Questions on a nanobody and a DNA-binding protein

Target, a DNA-binding protein from Nitrospirota: MTDNLKIRTAVIFAFFLLLSPFSSAYAESDIKEGYDENTEITIKGTVTEIIHVKRGPVILRVKTSGKSYTVVTAPHRYLSGEAITFNTDSLMEITGSKYFGRDGNLYIIGRQIKDLTTGKTIMLRDSSCKPLWRNHRMHDRRLP
Starting nanobody, the first reference, with residues numbered sequentially along the chain: EVQLVESGGGLVQAGGSLRLSCVASGINASGLFAAWYRQPPGNERDWVATIVLAQLNYADSVKGRFTVSRDNAKNTLYLQMNSLEPEDTATYYCWDILKKIWGQGTLVTVSS

Predicted starting complex, target first:
């Protein structure tokens, strides 16, 4: 009877959750850092703004016909280590996980960017949608 | 307009813990792109941590001791501070990255 083993396993997992004194806090062990393959889309648009977050990802505002997206890319140190820069007015094709914010805005967690102005493809996440800057590539040992 | 209100500060002994809250309210409020900063007495504001959607980053001085989390249903950002040291004494601020809005701050005092 294989179904009885599944029930006992669920009880063990619930016990771990009861040891923490919190009511609604989210655990931060998400290795995809919010990427959801089921929401993946590709857009084509023009970069209208580049927002630099202190010790965080570079953020792009991208305008398509009739919509604007806020695109989360990668930390500046990863982009610099890959010799990647973004420019306003660049035409880009962006593949990523779409998110509709509670603030009424459209967001994309980027996986791949094709810069249609230069012809370059920029990879931000691996085939399992994990961030490339988190998985310790050989160049990443010296990042702060 | 968006407003940020921090709470949960207070006096705590070294080695203790506190949890700070930052509640975002108003039209288009969210905690999706936010940061924690702190300002020690007589000093400049220092970056503590950043949350951008689900991407988390921490200052080296707090890594392993501080944890950021978010409750999307309450539009609330948390900073769990463990193993507090006197050097953590500061006014703690949350910052909305996209709207460029500061909260009013909450004072944390860590005594030896």

Every structure and every outcome below was computed by a structural model, not measured, so each is a likely but unverified prediction.

1. The first design makes three substitutions: L53->F and A54->R in CDR2, and L98->G in CDR3. In terms of binding, is this variant an improvement or a regression over the reference?

Prediction: a regression, and a large one; the reference is unchanged. In the reference, the binder's L53 rests against the target's V72, Y99 and I109. F53 keeps Y99 and I109 and swaps V72 for Y107. R54 gains a salt bridge with the target's D30 while still touching E33, but G98 has only slight contact with R61 and Y107. The binder also shifts, and S30 loses its hydrogen bond to D103. One likely factor is that glycine has no side chain to fill the space L98 occupied, though the three changes cannot be separated.

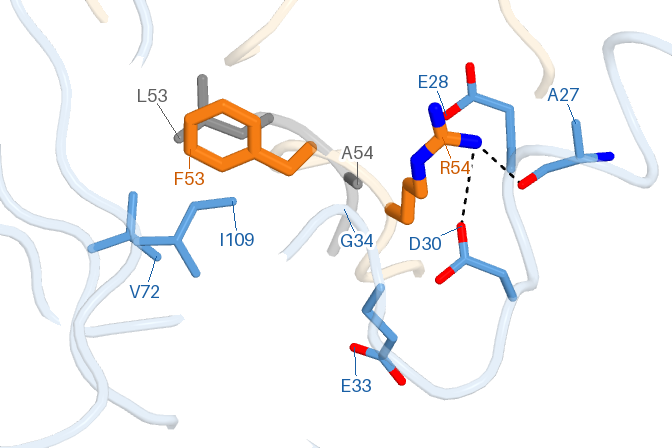
Close-up of L53->F and A54->R, with the old side chains gray, the new ones orange and target residues including D30, E33, V72 and I109 blue. Throughout, dashed lines are the polar contacts of just the one model drawn; the text follows the consensus of the predictions, so the two can differ.

2. The next design changes three neighbors in CDR2: Q55->M, L56->I and N57->D. How is the thermodynamic favourability of binding affected?

Prediction: it goes up, plainly, and this design becomes the reference with all three substitutions. Q55 touched only the target's P57; M55 reaches P57, V72 and W133. Position 56 gives up a backbone hydrogen bond to R134, and I56 makes no lasting contact of its own. N57 had only light contact with the target, whereas D57 sits against R55, and the binder's nearby D60 now forms a salt bridge with that same arginine. A negative charge beside a positive one probably helps here, but the three changes were made together.

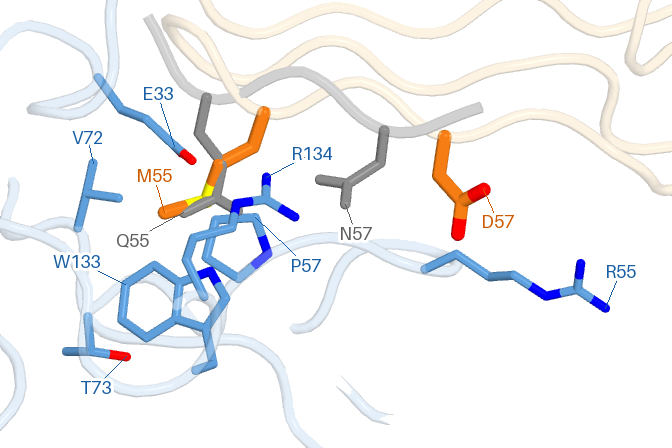
Close-up of Q55->M and N57->D, with target residues including R55, P57, V72 and W133.

3. Two substitutions follow: D57->N in CDR2 and L98->Y in CDR3. True or false: this variant would outperform the reference in binding the target.

Prediction: false, it would underperform, and it is set aside. N57 trades its contact with the target's R55 for a hydrogen bond to R134, and the binder's D60 loses its salt bridge with R55. In CDR3, L98 lies against T70 and Y107; Y98 turns up against I51, R61 and T70 in a shifted pose. Asparagine carries no charge, so weaker pairing with R55 may be part of the cause. The tyrosine could equally be responsible.

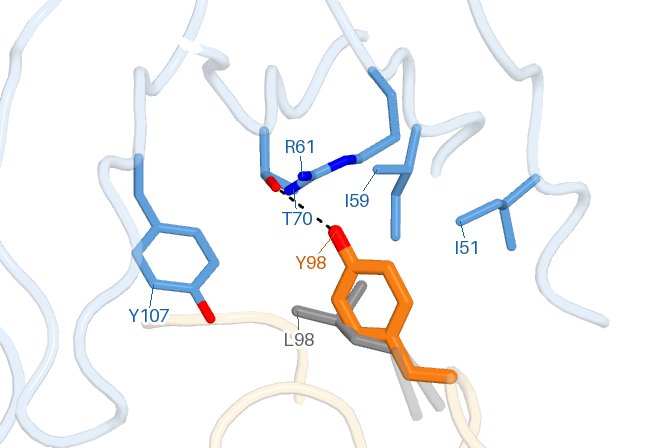
Close-up of L98->Y, with target residues including I51, R61, T70 and Y107.

4. This design combines A29->P in CDR1 with Y58->E in CDR2. In terms of binding, is it an improvement or a regression over the reference?

Prediction: neither; it performs on par, and the reference stays. Position 29 has only light contact with the target's D103, and proline does not alter that. Y58 grazes R55, while E58 forms a hydrogen bond to R55 through its backbone. Elsewhere, the binder's T50 settles against V53 and D57 forms a salt bridge with R77. These gains bring no predicted benefit, and the contacts do not say why.

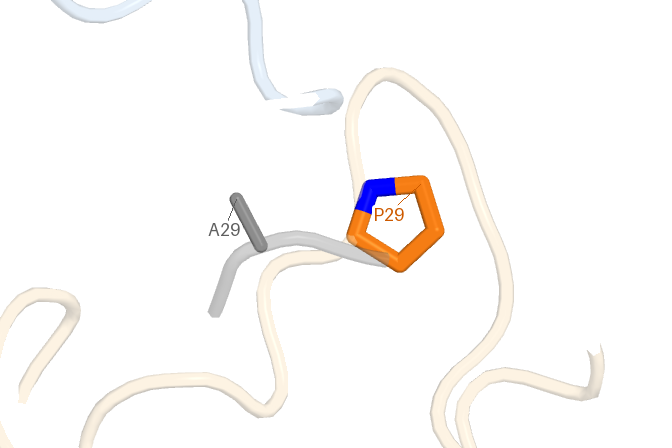
Close-up of A29->P, with the old binder laid onto the new pose and no target residue near enough to be drawn.

5. Three substitutions come next: A54->V and Y58->I in CDR2, and L98->I in CDR3. How is the thermodynamic favourability of binding affected?

Prediction: it is essentially unaffected, so none of the three is carried forward. V54 stays against the target's E33, just as A54 did, and I58 touches R55 as lightly as Y58. I98 moves from T70 and Y107 to I59. With the shift in pose, the binder's T50 gains V53, but S30 loses its hydrogen bond to D103 and M55 loses W133. Isoleucine is as hydrophobic as leucine, which may be why position 98 accepts it.

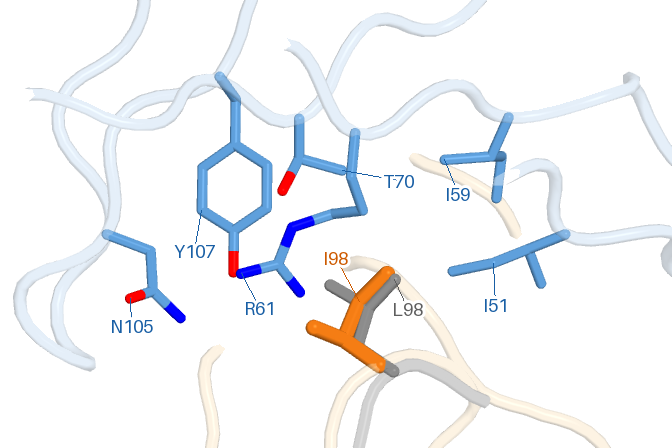
Close-up of L98->I, with target residues including I51, I59, T70 and Y107.

6. Now A29->Y in CDR1 joins T50->E in CDR2. True or false: this variant would outperform the reference in binding the target.

Prediction: false, the two would tie, and the reference stays. Y29 makes no lasting contact, so the larger side chain finds no partner. T50 has a hydrogen bond to the backbone of the target's K54. E50 bonds to the backbones of K54, R55 and G56 and also lies against V53 and K54. That looks richer, yet the predicted outcome does not move, and the contacts do not explain it.

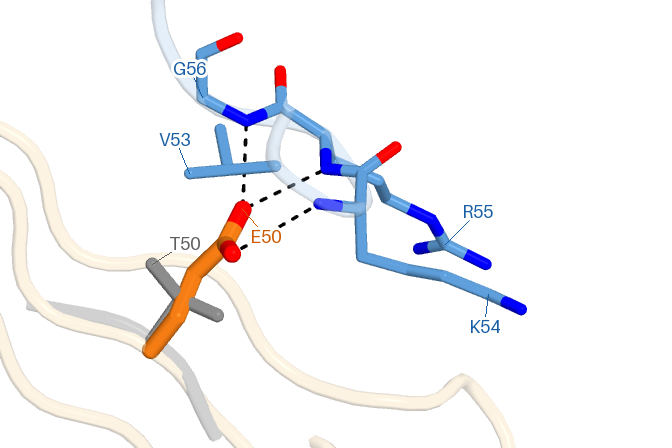
Close-up of T50->E, with the target's V53, K54, R55 and G56.

7. The next design places tyrosine at three sites: A29->Y in CDR1, with L98->Y and K100->Y in CDR3. In terms of binding, is it an improvement or a regression over the reference?

Prediction: a regression, and a large one; nothing is kept. Y29 again lacks a lasting contact. Y98 leaves T70 and Y107 for R61 and N105, with a hydrogen bond to N105. K100 has a salt bridge with the target's E49, while Y100 only grazes E49 and I51. The pose shifts, costing S30 its hydrogen bond to D103, W47 its contact with K54, and D60 its salt bridge with R55. Tyrosine cannot replace lysine's positive charge opposite E49, which likely accounts for some of the loss.

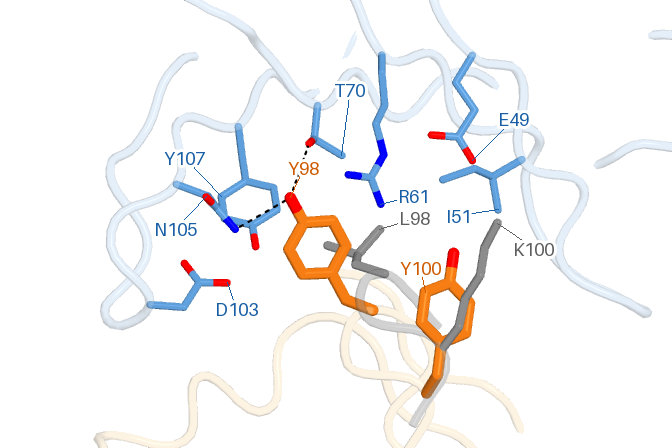
Close-up of L98->Y and K100->Y, with target residues including E49, R61, N105 and Y107.

8. Two CDR1 substitutions are tried here: G31->T and F33->L. How is the thermodynamic favourability of binding affected?

Prediction: it goes up, plainly, and both substitutions enter the new reference. Neither G31 nor T31 has a lasting contact. F33 lies against the target's I59, T70, V72 and Y107, and the smaller L33 keeps only I59 and Y107. As the pose shifts, N28 meets D103, S30 meets R102 and L32 meets G101. Against that, L53 loses V72, L98 loses T70, and K100 loses its salt bridge with E49. Contacts are both won and lost, so they do not clearly explain the gain.

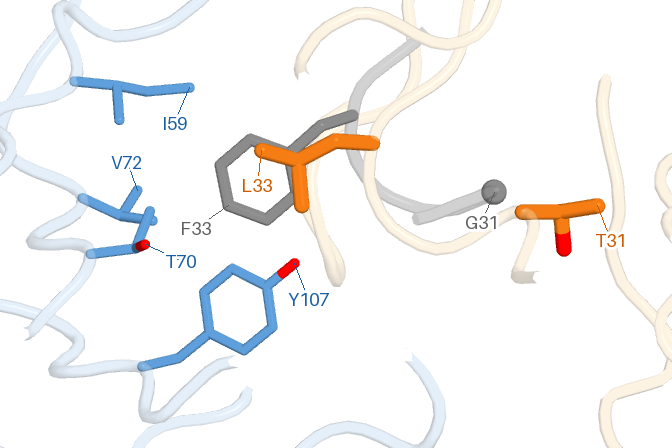
Close-up of G31->T and F33->L, with the target's I59, T70, V72 and Y107.

9. This design makes two side chains different in shape or size: L32->I in CDR1 and V52->A in CDR2. True or false: it would outperform the reference in binding the target.

Prediction: false, it would underperform, and the reference stays. I32 keeps the target's G101 and adds Y107. V52 touches P57 and V72, while A52 keeps only P57. The binder's K100 regains its salt bridge with E49, L53 regains V72 and L98 regains T70, but S30 and N75 both lose R102. Alanine's smaller side chain offers less hydrophobic surface, a plausible reason for the drop, although L32->I came with it.

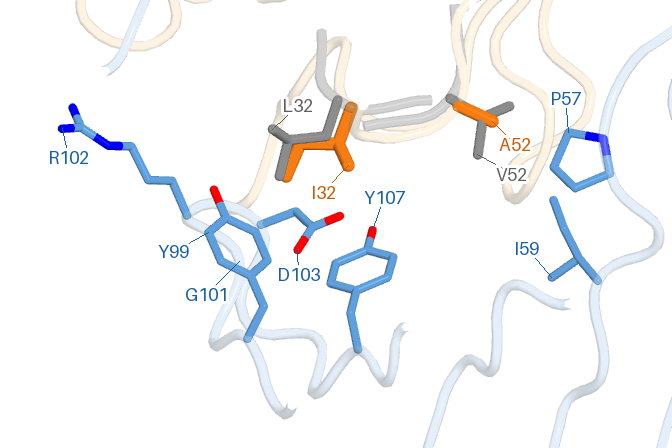
Close-up of L32->I and V52->A, with target residues including P57, I59, G101 and Y107.

10. Two neighbors in CDR1 change: N28->L and A29->M. In terms of binding, is this variant an improvement or a regression over the reference?

Prediction: neither; it performs on par, and the reference stays. N28 rests against the target's D103, and L28 has only a slight contact there. Position 29 moves from grazing R102 to grazing D103. The binder's S30 trades its contact with R102 for a hydrogen bond to Y107, V52 gains I59 and L53 gains V72, while L32 loses G101 and N75 loses R102. Leucine has little to offer a charged aspartate, but the gains elsewhere may offset that.

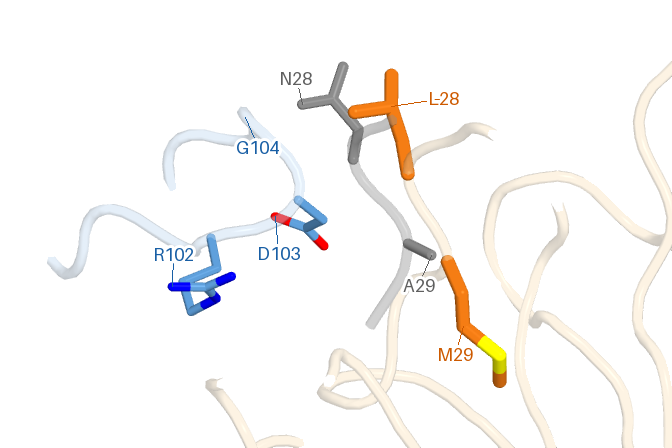
Close-up of N28->L and A29->M, with the target's R102, D103 and G104.

11. Three loops each change once: L32->Q in CDR1, D57->E in CDR2 and K99->G in CDR3. How is the thermodynamic favourability of binding affected?

Prediction: it is essentially unaffected, and none of the three is adopted. L32 touches the target's G101; Q32 instead lies against Y107 and forms a hydrogen bond to Y99. D57 has a salt bridge with R55, while E57 still touches R55 but pairs its charge with R134. K99 only grazes D103, and G99 loses even that. The binder's K100 regains its salt bridge with E49, whereas N28 loses D103 and S30 loses R102. Glutamate keeps the negative charge, which may be why position 57 tolerates it.

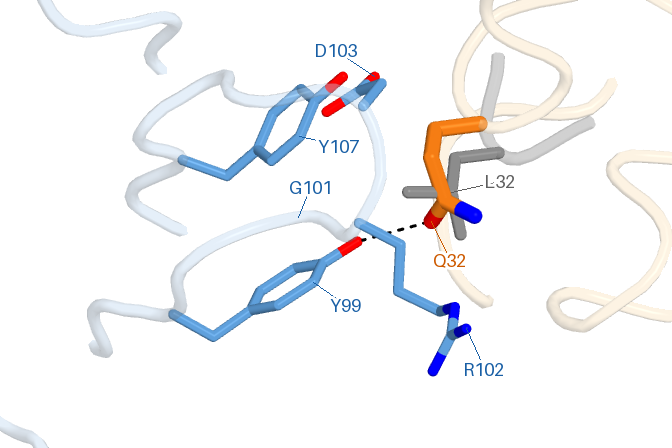
Close-up of L32->Q, with target residues including Y99, G101, R102 and Y107.

12. The next three substitutions are L53->K and Y58->N in CDR2, and K99->V in CDR3. True or false: this variant would outperform the reference in binding the target.

Prediction: false, it would underperform by a wide margin, and the reference stays. The model no longer places the binder reliably on the target, so the new side chains have no contacts worth reading. In the reference, L53 rests against the target's Y107 and I109, Y58 has a backbone hydrogen bond to R55, and K99 only grazes D103. Putting lysine's charge where leucine met a largely hydrophobic patch is a plausible cause, though not an isolated one.

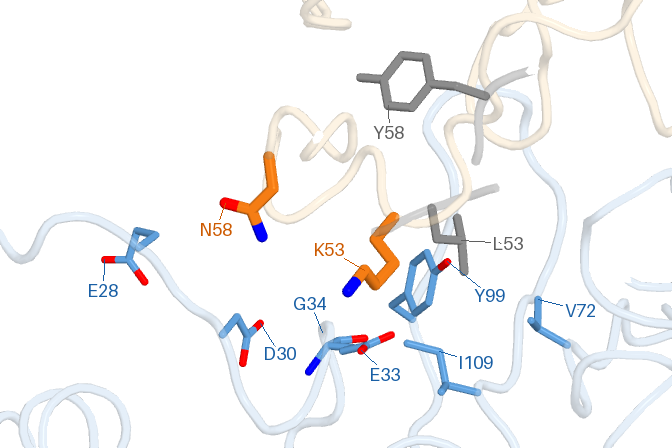
Close-up of L53->K and Y58->N, with target residues including E33, V72, Y99 and I109.

13. Two CDR1 substitutions, N28->G and S30->T, are joined by Y58->W in CDR2. In terms of binding, is this variant an improvement or a regression over the reference?

Prediction: an improvement, a plain one, and all three substitutions enter the new reference. N28 touched the target's D103; G28 forms a backbone hydrogen bond to N105. S30 lay against R102 and D103, whereas T30 keeps D103 and has hydrogen bonds to both D103 and Y107. W58 retains the backbone hydrogen bond to R55 that Y58 had. In the shifted pose, L32 gains Y107, V52 gains I59 and K100 regains its salt bridge with E49, while M55 loses W133 and N72 and N75 lose R102. The added polar contacts in CDR1 probably help, but the share of each change is unknown.

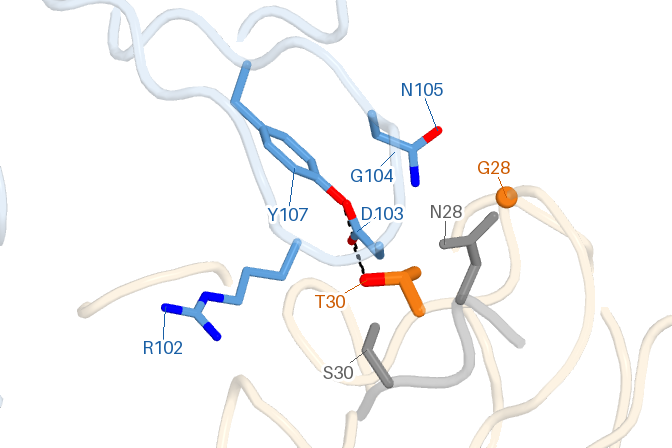
Close-up of N28->G and S30->T, with target residues including R102, D103, N105 and Y107.

14. Here L33->N in CDR1, T50->I in CDR2 and L98->Y in CDR3 are combined. How is the thermodynamic favourability of binding affected?

Prediction: it goes down, by a large margin, and the reference stays. L33 lies against the target's I59 and Y107, while N33 only grazes Y107. I50 still meets V53 but loses the hydrogen bond to the backbone of K54. Y98 leaves T70 and Y107 for R61, where it also forms a hydrogen bond. The pose shifts, and G28 and T30 lose their hydrogen bonds to N105, D103 and Y107. Polar asparagine is a poor match for hydrophobic I59, one likely factor among three.

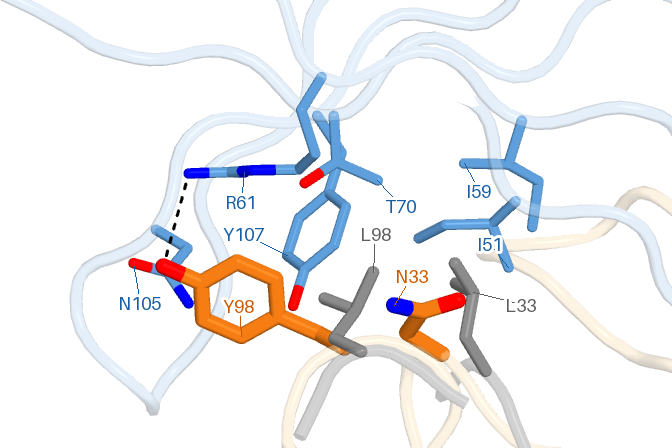
Close-up of L33->N and L98->Y, with target residues including I59, R61, T70 and Y107.

15. The next design carries M55->P and I56->V in CDR2, and L98->Y in CDR3. True or false: it would outperform the reference in binding the target.

Prediction: false, it would underperform by a wide margin, and the reference stays. M55 spans the target's E33, P57 and V72, and P55 has no lasting contact at all. I56 lies against A10, while V56 only brushes R55 and G56. Y98 moves to I51 and R61, with a hydrogen bond to R61. G28 loses its backbone hydrogen bond to N105, and K100 its salt bridge with E49. Proline is shorter than methionine and probably cannot cover the same surface, though the other changes may contribute.

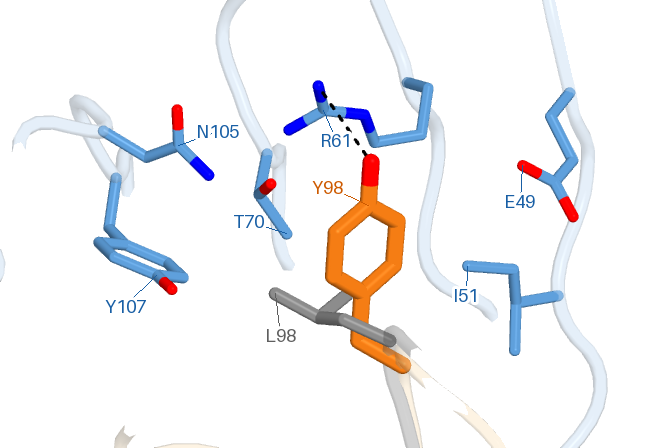
Close-up of L98->Y, with target residues including I51, R61, T70 and Y107.

16. Three hydrophobic positions change together: L32->F and L33->I in CDR1, and V52->P in CDR2. In terms of binding, is this variant an improvement or a regression over the reference?

Prediction: a regression, and a large one; the reference stays. F32 keeps the target's Y107 and adds G101, and I33 still meets I59 and Y107. V52 touches P57, I59 and V72, but P52 keeps only P57. The pose shifts, and the hydrogen bonds from G28 to N105 and from T30 to D103 and Y107 disappear. The side chains remain hydrophobic, so polarity is not the problem; the lost contacts fit the drop but do not show which substitution drives it.

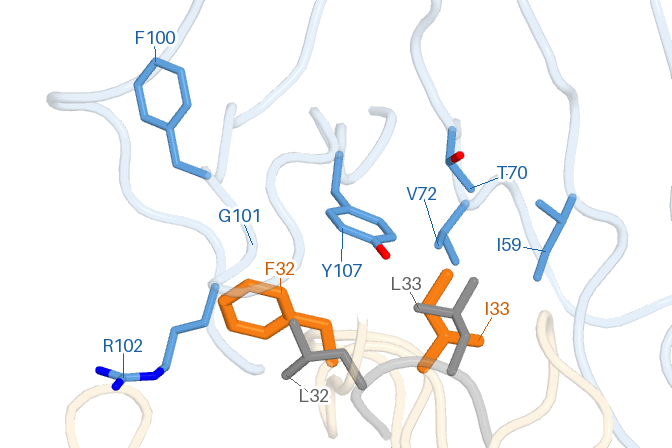
Close-up of L32->F and L33->I, with target residues including I59, V72, G101 and Y107.

The best design overall is the one from trial 13. It differs from the starting nanobody by N28->G, S30->T, G31->T, F33->L, Q55->M, L56->I, N57->D and Y58->W, and its binding is predicted to be far better than the start's.

Final nanobody: EVQLVESGGGLVQAGGSLRLSCVASGIGATTLLAAWYRQPPGNERDWVATIVLAMIDWADSVKGRFTVSRDNAKNTLYLQMNSLEPEDTATYYCWDILKKIWGQGTLVTVSS

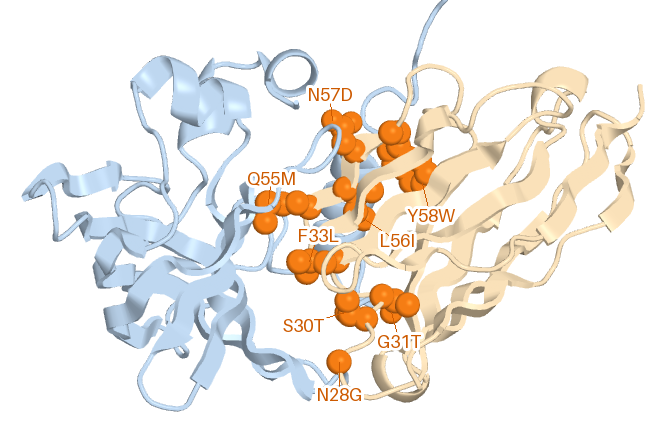
The whole final complex, with the target pale blue, the binder pale orange and the side chains that differ from the start shown as orange spheres.

What this target wants from a binder

The predictions favor a hydrophobic center with matched charges around it. Binder positions 33, 52, 53 and 98 meet the target's I59, T70, V72, Y107 and I109, and leucine or valine serves them well. At 98, leucine is the safest choice: isoleucine ties, while tyrosine appears in four designs that all fall behind, and glycine in another, always alongside other changes. Asparagine at 33, lysine at 53, and alanine or proline at 52 also appear only in designs predicted to be worse. Methionine at 55 suits the surface around P57 and V72, and proline there looks unwise.

Charge matters at the edges. An acidic residue at 57 suits the target's arginines: aspartate pairs with R55, and glutamate ties by pairing with R134. Lysine at 100 can pair with E49, and the one design that removes it does far worse, though a design can improve while that salt bridge is absent.

In CDR1, glycine at 28 and threonine at 30 are favored together for their hydrogen bonds to N105, D103 and Y107. Position 29 matters little, since proline and methionine there, and tyrosine in one of its two designs, give ties. Position 32 is harder to read, as glutamine ties while isoleucine and phenylalanine appear in weaker designs. Threonine at 50 is a sound choice, and glutamate matches it.

The predictions advise against trading the central hydrophobic side chains for polar, charged or much smaller ones, and against judging a change by its new contacts alone, since several designs gain contacts without gaining predicted affinity. Most substitutions were tested in groups, so these remain leanings rather than rules.